# Editing a nanobody against uroporphyrin-III C-methyltransferase

Target, uroporphyrin-III C-methyltransferase (possibly one domain of it): MEHGIRIERVYSLAPGETGYRILVDRLWPRGISKAKLALDFWAKDLAPTPELRKWFSHRADRFEEFQTRYLAQLDAYDGANNFCTMCSDVLRNHDVLLLYAAKDEHNNQAVVLQAWLRQRLHR

Starting binder, a 116-residue nanobody: QVQLVESGGGLVRTGGSLRLSCAASGSLSGNYLWKWYRQAPGLQREWIATIFSSGKTAYASSVEGRFTGSRENEETVYLYLNNLEPEDTAVYYCEVLLLRGWVTYWGQGTQVTVSS

The two are predicted to dock like this:
């Protein structure tokens, strides 16, 4: 039985969607209750820093540089190994579901974190 | 600041069952998870189960189907050991991992001995 790391926009999340739900935003998504999101872990410290998020400003033309800077942040995060170990435990029996609020489904922090986590876990 | 105490270990025959418990003394707050490990003499500590705050669980393949973890309340978890084999003989440890700051606490362990 094999489980994977998926991403989903919080506003597109289907009722009853399975997986261990990890929110990768520093701010709570507007208009979504805690009950509806049913979050397992709010990964505020893994989200881009306020400075990086402000600089990026959702600009697709900045995404390559954003990716480089965000990966550096993740590599330097003291909790990186602990987060990876927790996700490894999850993946024994459940998908990891990374949740984000951004409108751009291709150029966002969850896409970067998914790739980083896959590489760290050899998936 | 948090102390964990495992209990419920003992001597049991092959095929038998035990219920281990891990109780926290002190305050647990925020989001955290519980993990069970075991260590047989001369071997490395082996992760065997994780009990997440949501009630979700995950198991090592060596114990899946035989061991079941559950959370009694915010400060106590159980590990049900079924169909025990001599190779399950080990000291069993619990760990609490607080997800904010990744702070970990360990118990001192409880001995499980499975006779043939």
């Amino acid at each position: 039985m094999e489980h994977g790391i998926r991403i989903e926009r919080v506003y597109s999340l289907a009722p009853g969607e399975t997986g261990y739900r990890i929110l990768v935003d520093r701010l709570w998504p507007r208009g979504i209750s805690k009950a509806k999101l049913a979050l397992d872990f709010w990964a505020k410290d893994l989200a881009p820093t306020p400075e990086l998020r402000k600089w990026f400003s959702h600009r697709a033309d900045r995404f390559e540089e954003f990716q480089t800077r965000y990966l550096a942040q993740l590599d330097a995060y003291d909790g990186a190994n602990n987060f990876c170990t927790m996700c490894s435990d999850v993946l024994r029996n459940h998908d990891v579901l990374l949740l984000y609020a951004a409108k751009d489904e291709h150029n966002n922090q969850a896409v970067v974190l998914q790739a980083w986590l896959r590489q760290r876990l050899h998936r | 600041q948090v102390q964990l105490v495992e209990s419920g270990g003992g001597l049991v025959r092959t095929g038998g069952s035990l219920r281990l418990s891990c109780a926290a003394s002190g305050s647990l707050s925020g989001n955290y998870l519980w993990k069970w490990y075991r260590q047989a003499p001369g071997l490395q500590r082996e992760w065997i189960a994780t009990i997440f705050s949501s009630g979700k669980t995950a198991y090592a393949s060596s114990v899946e189907g035989r061991f079941t973890g559950s959370r009694e309340n915010e400060e106590t978890v159980y590990l049900y050991l079924n169909n025990l084999e001599p190779e399950d003989t080990a000291v069993y440890y619990c760990e609490v991992l607080l997800l904010r700051g990744w702070v970990t606490y360990w118990g001192q362990g409880t001995q499980v001995t499975v006779s043939s």

The target site spans a helical surface carrying Asn82, Phe83, Thr85, Met86, Asp89, Val90 and Asn93, flanked by Tyr20 on a strand and by loop residues including Asp40, Phe41, Tyr77, Asp78 and His94. The nanobody reaches it mainly through its three binding loops, CDR1, CDR2 and CDR3. Numbering runs sequentially along each chain and follows no antibody scheme.

All structures and binding changes here are computed predictions, not laboratory observations. Each variant is made from, and compared with, the best design so far, called the working design.

## 1. Positions 33, 101 and 104

Q: What does p.Leu33Phe/p.Gly101Asp/p.Thr104Gln do to the starting binder?

A: Predicted binding is much stronger, and all three edits enter the working design. In CDR1, Leu33 rests on target Met86, while the broader Phe33 ring also covers Thr85. In CDR3, Asp101 makes no steady contact and Gln104 only grazes target Asn82. Fuller coverage of the helix is a plausible cause, though no edit can be credited alone.

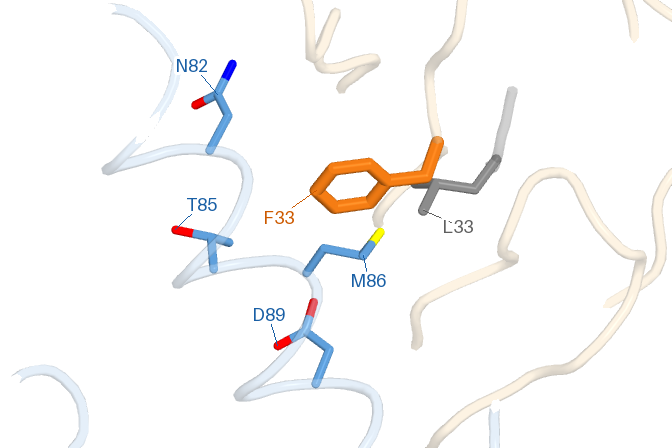
The p.Leu33Phe edit, old side chain in gray and new in orange, with target Asn82, Thr85, Met86 and Asp89 in blue. Dashes in these pictures mark polar contacts in a single prediction; the discussion ignores those that don't recur across predictions.

## 2. Positions 52, 58 and 97

Q: How does p.Phe52Arg/p.Ala58Pro/p.Leu97His fare?

A: It is predicted to bind far more weakly and is discarded. In the working design, Phe52 of CDR2 lies against target Tyr20, Met86, Asp89 and Val90, Ala58 against Asn93, and Leu97 against Asn82. The variant cannot be placed reliably, so its contacts are unknown. Arginine may suit that largely nonpolar patch poorly, but the other edits could also contribute.

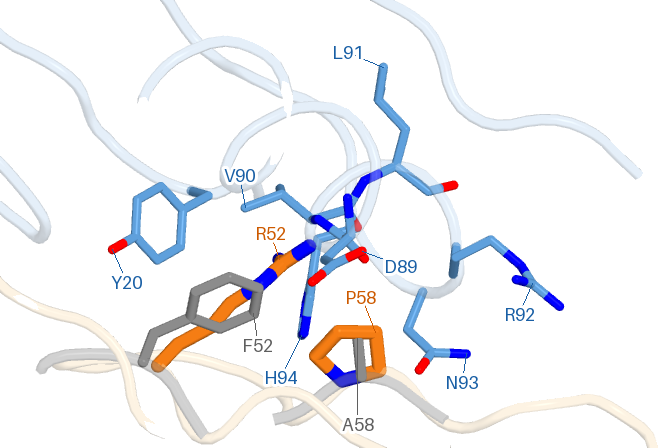
The p.Phe52Arg/p.Ala58Pro edits, overlaid on the earlier pose, with target Tyr20, Asp89, Val90 and Asn93.

## 3. Positions 52 and 57

Q: What comes of p.Phe52Leu/p.Thr57Val?

A: Predicted binding is much weaker, so neither edit stays. Leu52 still touches target Tyr20 and Met86 but misses Asp89 and Val90. The backbone hydrogen bond from binder position 57 shifts from target His94 to Tyr20. Leucine may be too small to replace the ring, although the two edits are not separated.

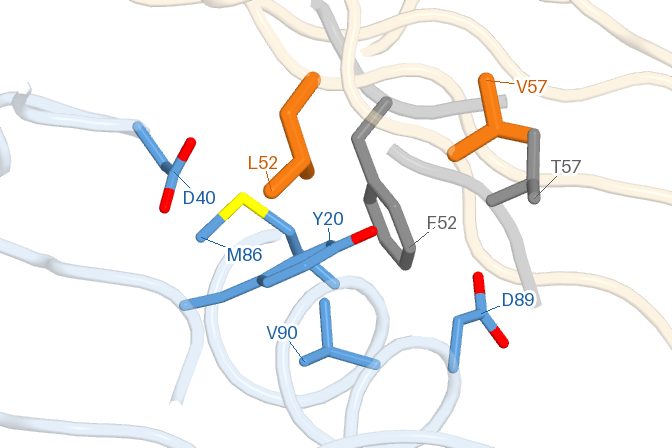
The p.Phe52Leu/p.Thr57Val edits with target Tyr20, Met86, Asp89 and Val90.

## 4. Positions 32 and 103

Q: What is the effect of p.Tyr32His/p.Val103Ser?

A: Predicted binding is stronger, and both edits are carried forward. Neither His32 in CDR1 nor Ser103 in CDR3 touches the target steadily, and the old Val103 only brushes target Asn82. Nearby, binder Trp102 gains contacts with target Phe41, Tyr77 and Phe83, while binder Asn31, Ser54 and Lys56 lose some. The benefit may be indirect, through loop shape.

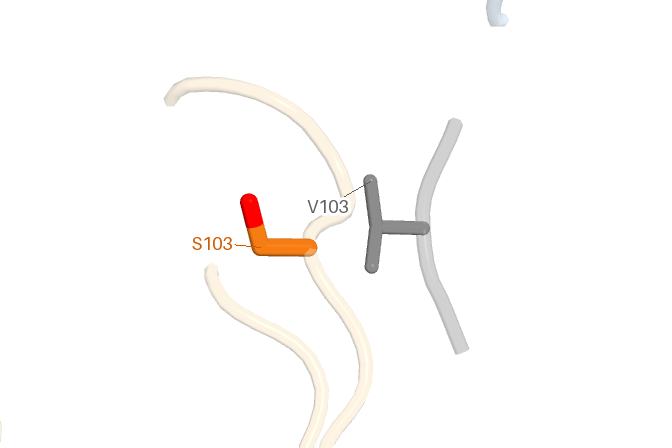
The p.Val103Ser edit, with no target residue near enough to draw.

## 5. Position 54

Q: What happens with p.Ser54Lys?

A: The variant is much weaker in predicted binding and is dropped. Ser54 in CDR2 hydrogen-bonds to target Asp40, whereas Lys54 leans on it without forming a salt bridge. Binder Thr50 also stops packing against target Asp89. Opposite charges do not guarantee a pairing, but these small changes leave the size of the loss unexplained.

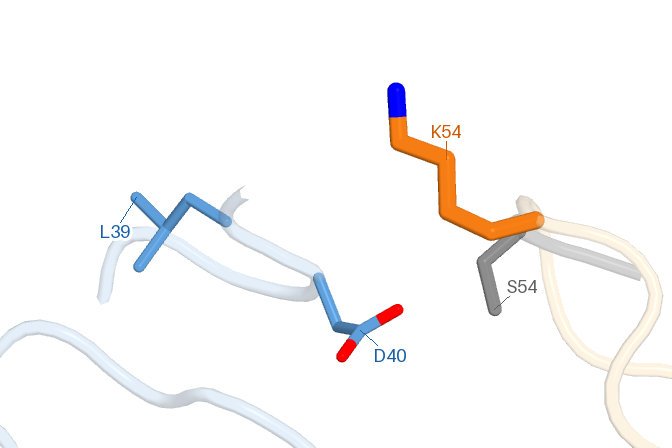
The p.Ser54Lys edit with target Leu39 and Asp40.

## 6. Positions 52 and 104

Q: Where does p.Phe52Thr/p.Gln104Ser lead?

A: To far weaker predicted binding, so the working design stands. No dependable binding position emerges. Binder Gln104 hardly meets target Asn82 at this stage, making Phe52 the likelier loss: a short, polar threonine would struggle to span target Tyr20, Met86 and Val90.

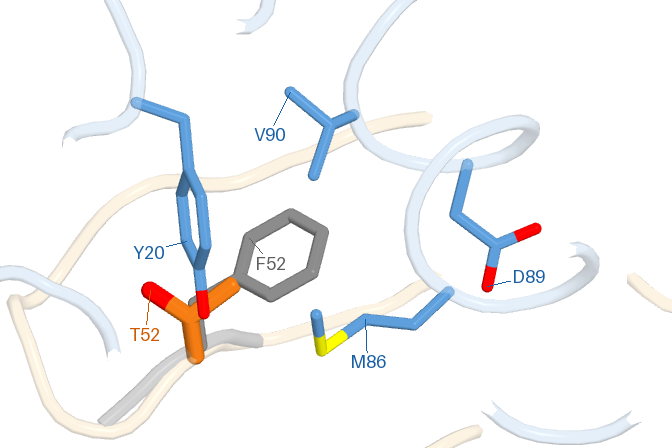
The p.Phe52Thr edit, overlaid on the earlier pose, with target Tyr20, Met86, Asp89 and Val90.

## 7. Positions 33, 57 and 58

Q: How does p.Phe33Lys/p.Thr57His/p.Ala58Tyr compare?

A: Predicted binding is far weaker, and the edits are set aside. The model finds no convincing arrangement. Lysine puts a charge where binder Phe33 covers nonpolar target Met86, and the other edits add bulk to CDR2 near target Asn93 and His94. Either change could disturb the fit.

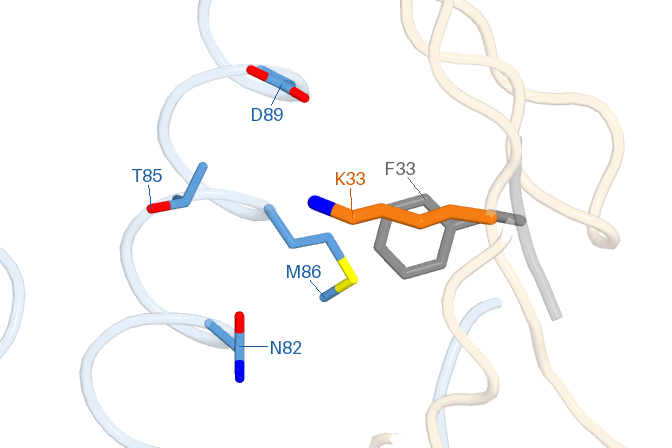
The p.Phe33Lys edit, overlaid on the earlier pose, with target Asn82, Thr85, Met86 and Asp89.

## 8. Position 102

Q: What does p.Trp102Ser do?

A: Predicted binding is much stronger, and this becomes the working design. Trp102 in CDR3 lies against target Phe41, Asn82, Phe83 and Met86 and hydrogen-bonds to Tyr77, while Ser102 merely skims Asp78 and Asn82.

Binder Phe33, however, gains target Asn82 and Thr85, and binder Asn31 gains Phe41. In the new model, binder Leu99 lies on target Phe41, Phe83 and Met86, and the CDR3 backbone hydrogen-bonds to Asn82. The tryptophan, despite its many contacts, may have kept the loops from settling.

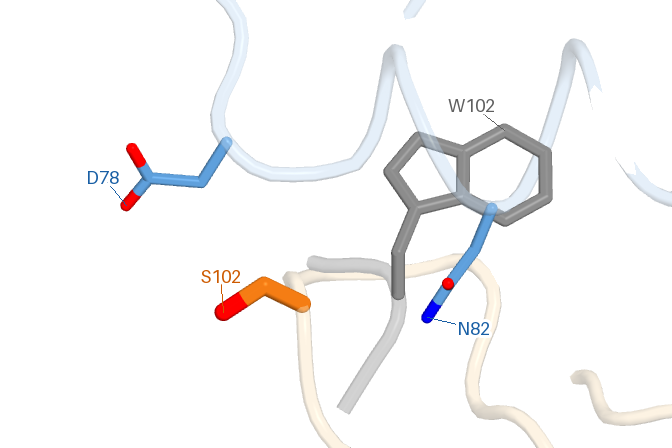
The p.Trp102Ser edit, with the old binder overlaid on the new pose, beside target Asp78 and Asn82.

## 9. Positions 33 and 102

Q: What follows from p.Phe33Leu/p.Ser102Trp?

A: Much weaker binding is predicted, and both reversions are rejected. Binder Trp102 recovers its former contacts, while Leu33 keeps target Met86 but loses Asn82 and Thr85. This agrees with variant 8 on tryptophan and leaves the leucine's own share unresolved.

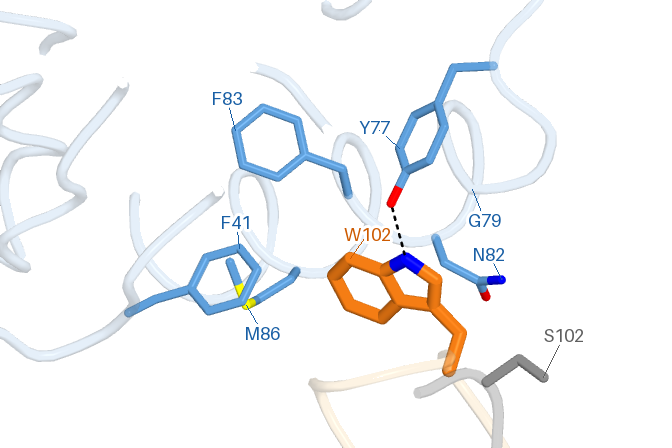
The p.Ser102Trp edit, with the old binder overlaid on the new pose, beside target Phe41, Tyr77, Phe83 and Met86.

## 10. Position 33

Q: What is the result of p.Phe33Asp?

A: Predicted binding becomes far weaker, so Phe33 stays. The variant has no reliable placement. Aspartate removes the CDR1 ring covering target Asn82, Thr85 and Met86 and brings negative charge near target Asp89. Lost packing and repulsion are both plausible causes.

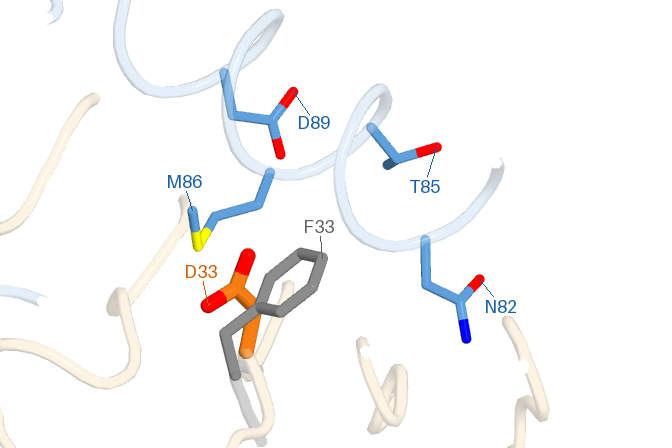
The p.Phe33Asp edit, overlaid on the earlier pose, with target Asn82, Thr85, Met86 and Asp89.

## 11. Positions 100, 101 and 103

Q: How does p.Arg100Ser/p.Asp101Gly/p.Ser103Arg turn out?

A: Predicted binding is about the same, and the working design is retained. In CDR3, position 100 touches the target only lightly either way. The backbone hydrogen bond at 101 moves from target Asn82 to Asp78, and the one at 103 stays on Asn82. Binder Ser102 gains hydrogen bonds while Leu99 and Gln104 lose contacts, so the changes may balance.

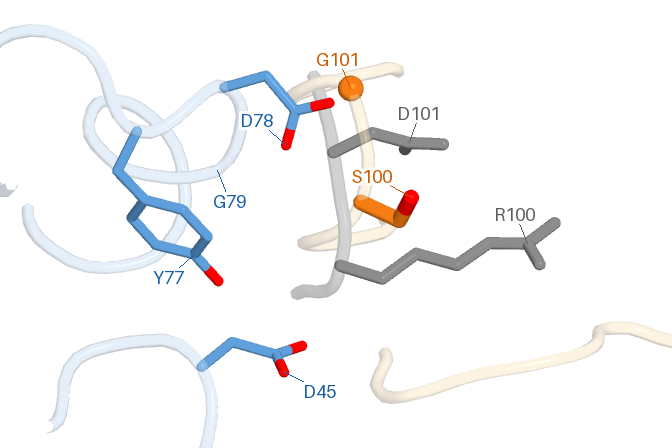
The p.Arg100Ser/p.Asp101Gly edits with target Asp45, Tyr77, Asp78 and Gly79.

## 12. Position 98

Q: What about p.Leu98Asn?

A: There is little change in predicted binding, and the edit is not adopted. Both CDR3 residues hydrogen-bond to target Asn82 through their backbone, which probably explains the tolerance. Binder Arg100 gains a salt bridge to target Asp45, while binder Gln104 loses its bond to Asn82.

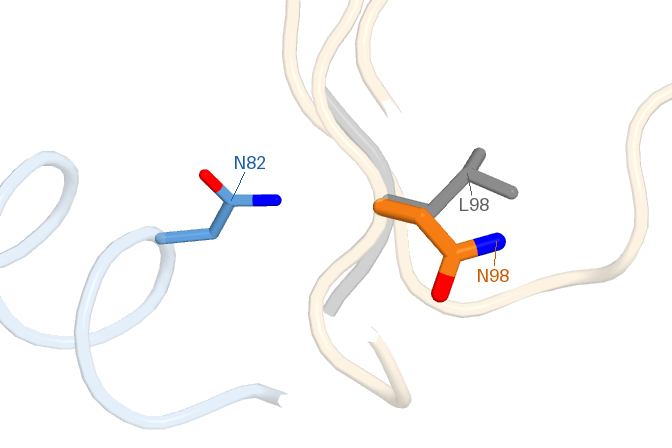
The p.Leu98Asn edit with target Asn82.

## 13. Position 31

Q: How does the binder respond to p.Asn31His?

A: Predicted binding holds roughly level, and Asn31 remains. Both side chains rest on target Phe41 from CDR1. The histidine ring adds no new partner, suggesting this contact is undemanding about shape.

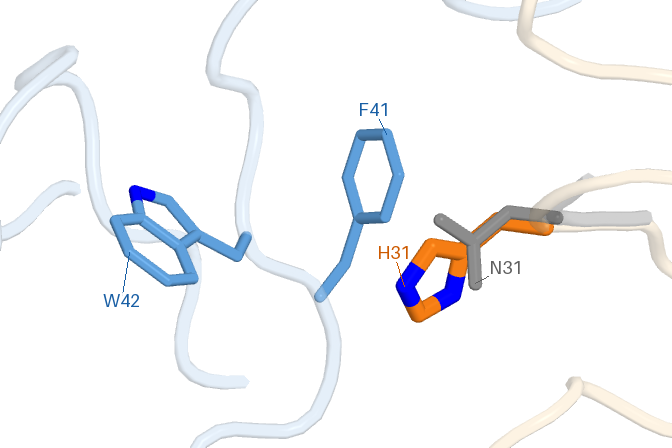
The p.Asn31His edit with target Phe41 and Trp42.

## 14. Positions 54 and 102

Q: What does p.Ser54Arg/p.Ser102Asn bring?

A: Predicted binding is essentially unchanged, so neither edit is kept. Binder Arg54 touches target Asp40 without serine's hydrogen bond. Binder Asn102 bonds to the target backbone at Asp78, Ala80, Asn81 and Asn82, while Leu99 loses target Met86. A gain at 102 could mask a cost at 54, or both edits could be neutral.

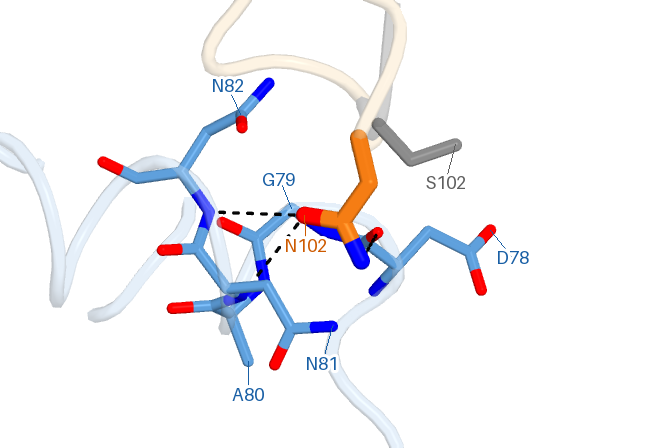
The p.Ser102Asn edit with target Asp78, Gly79, Ala80, Asn81 and Asn82.

## 15. Positions 31 and 54

Q: What is predicted for p.Asn31Ser/p.Ser54Ala?

A: Binding is expected to stay similar, and the working design continues. Binder Ser31 keeps the contact with target Phe41. Ala54 touches target Asp40 without a hydrogen bond, while neighbouring Ser53 gains one to the Asp40 backbone. The Ser54 bond thus seems replaceable, and its loss alone is unlikely to explain variant 5.

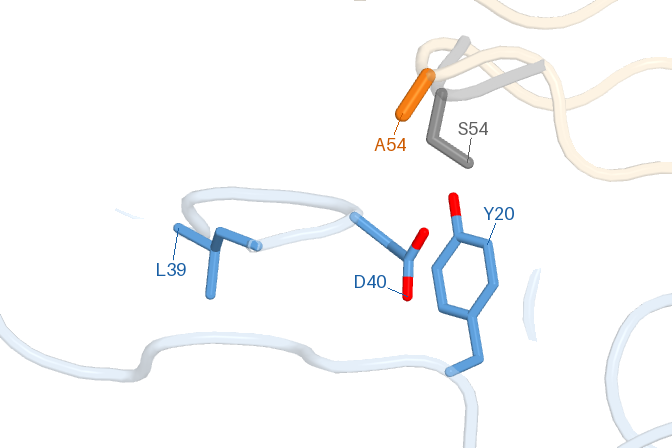
The p.Ser54Ala edit with target Tyr20, Leu39 and Asp40.

## 16. Positions 31 and 35

Q: How does p.Asn31Ser/p.Lys35Val perform?

A: Predicted binding is much weaker, and the variant is discarded. Binder Ser31 still meets target Phe41, but short, uncharged Val35 scarcely reaches target Asp89, with which Lys35 forms a salt bridge. Binder Ala58 and Gln104 also lose contacts. Since Ser31 is tolerated in variant 15, the missing salt bridge is the likely cause.

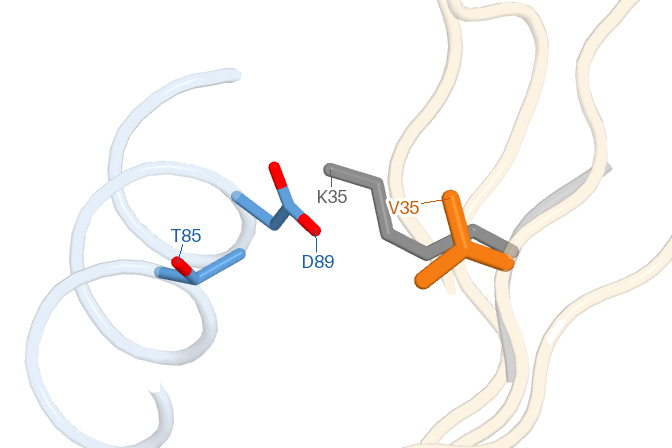
The p.Lys35Val edit with target Thr85 and Asp89.

## 17. Position 50

Q: What does p.Thr50Ser amount to?

A: Predicted binding is comparable, and Thr50 is retained. Serine preserves both the hydrogen bond and the packing from CDR2 to target Asp89. Binder Phe33 and Leu99 lose a little contact, but threonine's methyl group appears dispensable.

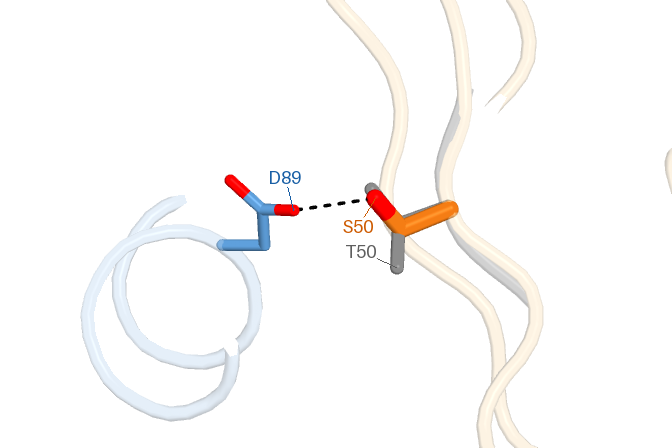
The p.Thr50Ser edit with target Asp89.

## 18. Positions 33, 52 and 101

Q: What happens under p.Phe33Leu/p.Phe52Thr/p.Asp101Ser?

A: The prediction is for far weaker binding, and no edit is carried forward. The complex cannot be modelled with confidence. Both binder rings around target Met86 are gone, as is the Asp101 side chain beside target Asp78. The rings are the likelier loss, since variant 11 tolerates replacing Asp101.

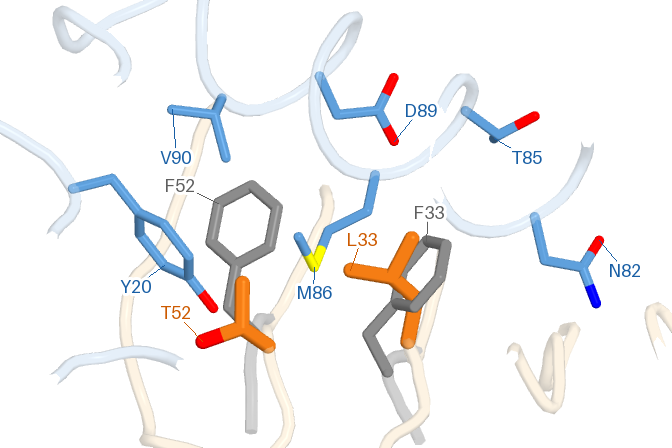
The p.Phe33Leu/p.Phe52Thr edits, overlaid on the earlier pose, with target Tyr20, Thr85, Met86 and Val90.

## 19. Position 33

Q: What comes of p.Phe33Arg?

A: Predicted binding is much weaker, so the edit is dropped. No trustworthy pose shows whether arginine reaches target Asp89. Because aspartate also does poorly at this CDR1 position, the likely need is nonpolar coverage of target Thr85 and Met86, which neither charge supplies.

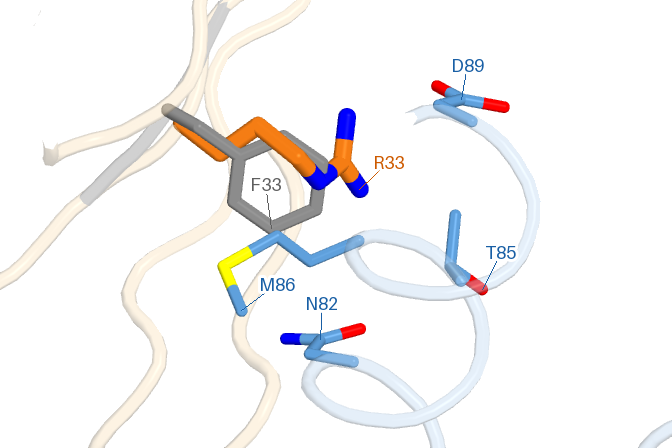
The p.Phe33Arg edit, overlaid on the earlier pose, with target Asn82, Thr85, Met86 and Asp89.

## The resulting design

The best design overall is variant 8, carrying p.Tyr32His/p.Leu33Phe/p.Gly101Asp/p.Trp102Ser/p.Val103Ser/p.Thr104Gln. Its interface is modelled with confidence, and its predicted binding is much stronger than the starting binder's.

Final sequence: QVQLVESGGGLVRTGGSLRLSCAASGSLSGNHFWKWYRQAPGLQREWIATIFSSGKTAYASSVEGRFTGSRENEETVYLYLNNLEPEDTAVYYCEVLLLRDSSQYWGQGTQVTVSS

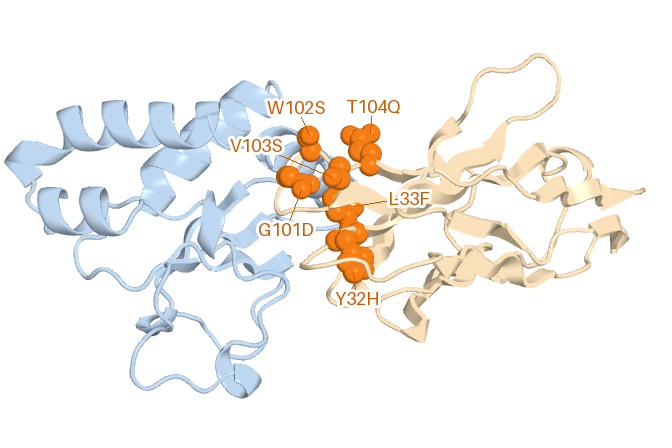
The whole final complex, target in pale blue and binder in pale orange, with side chains that differ from the start as orange spheres.

## What this target wants

The predictions favor phenylalanine at binder positions 33 and 52, flanking target Met86 and extending over Thr85, Tyr20 and Val90. Every variant replacing either ring is predicted to bind much more weakly, although position 52 is never edited alone.

Target Asp89 appears to want a positive partner at binder position 35 and accepts a hydroxyl from either threonine or serine at 50. Binder Lys56 pairs with target Asp40, and Leu99 covers target Phe41, Phe83 and Met86, though neither is tested by an edit.

In CDR3, the predictions favor a small polar residue at 102, with the loop's backbone bonding to target Asn82. Binder positions 31 and 98 tolerate the changes tried, as do 100, 101 and 103 when changed together. The models argue against a charge at 33, losing the ring at 52 or the lysine at 35, lysine at 54, and tryptophan at 102.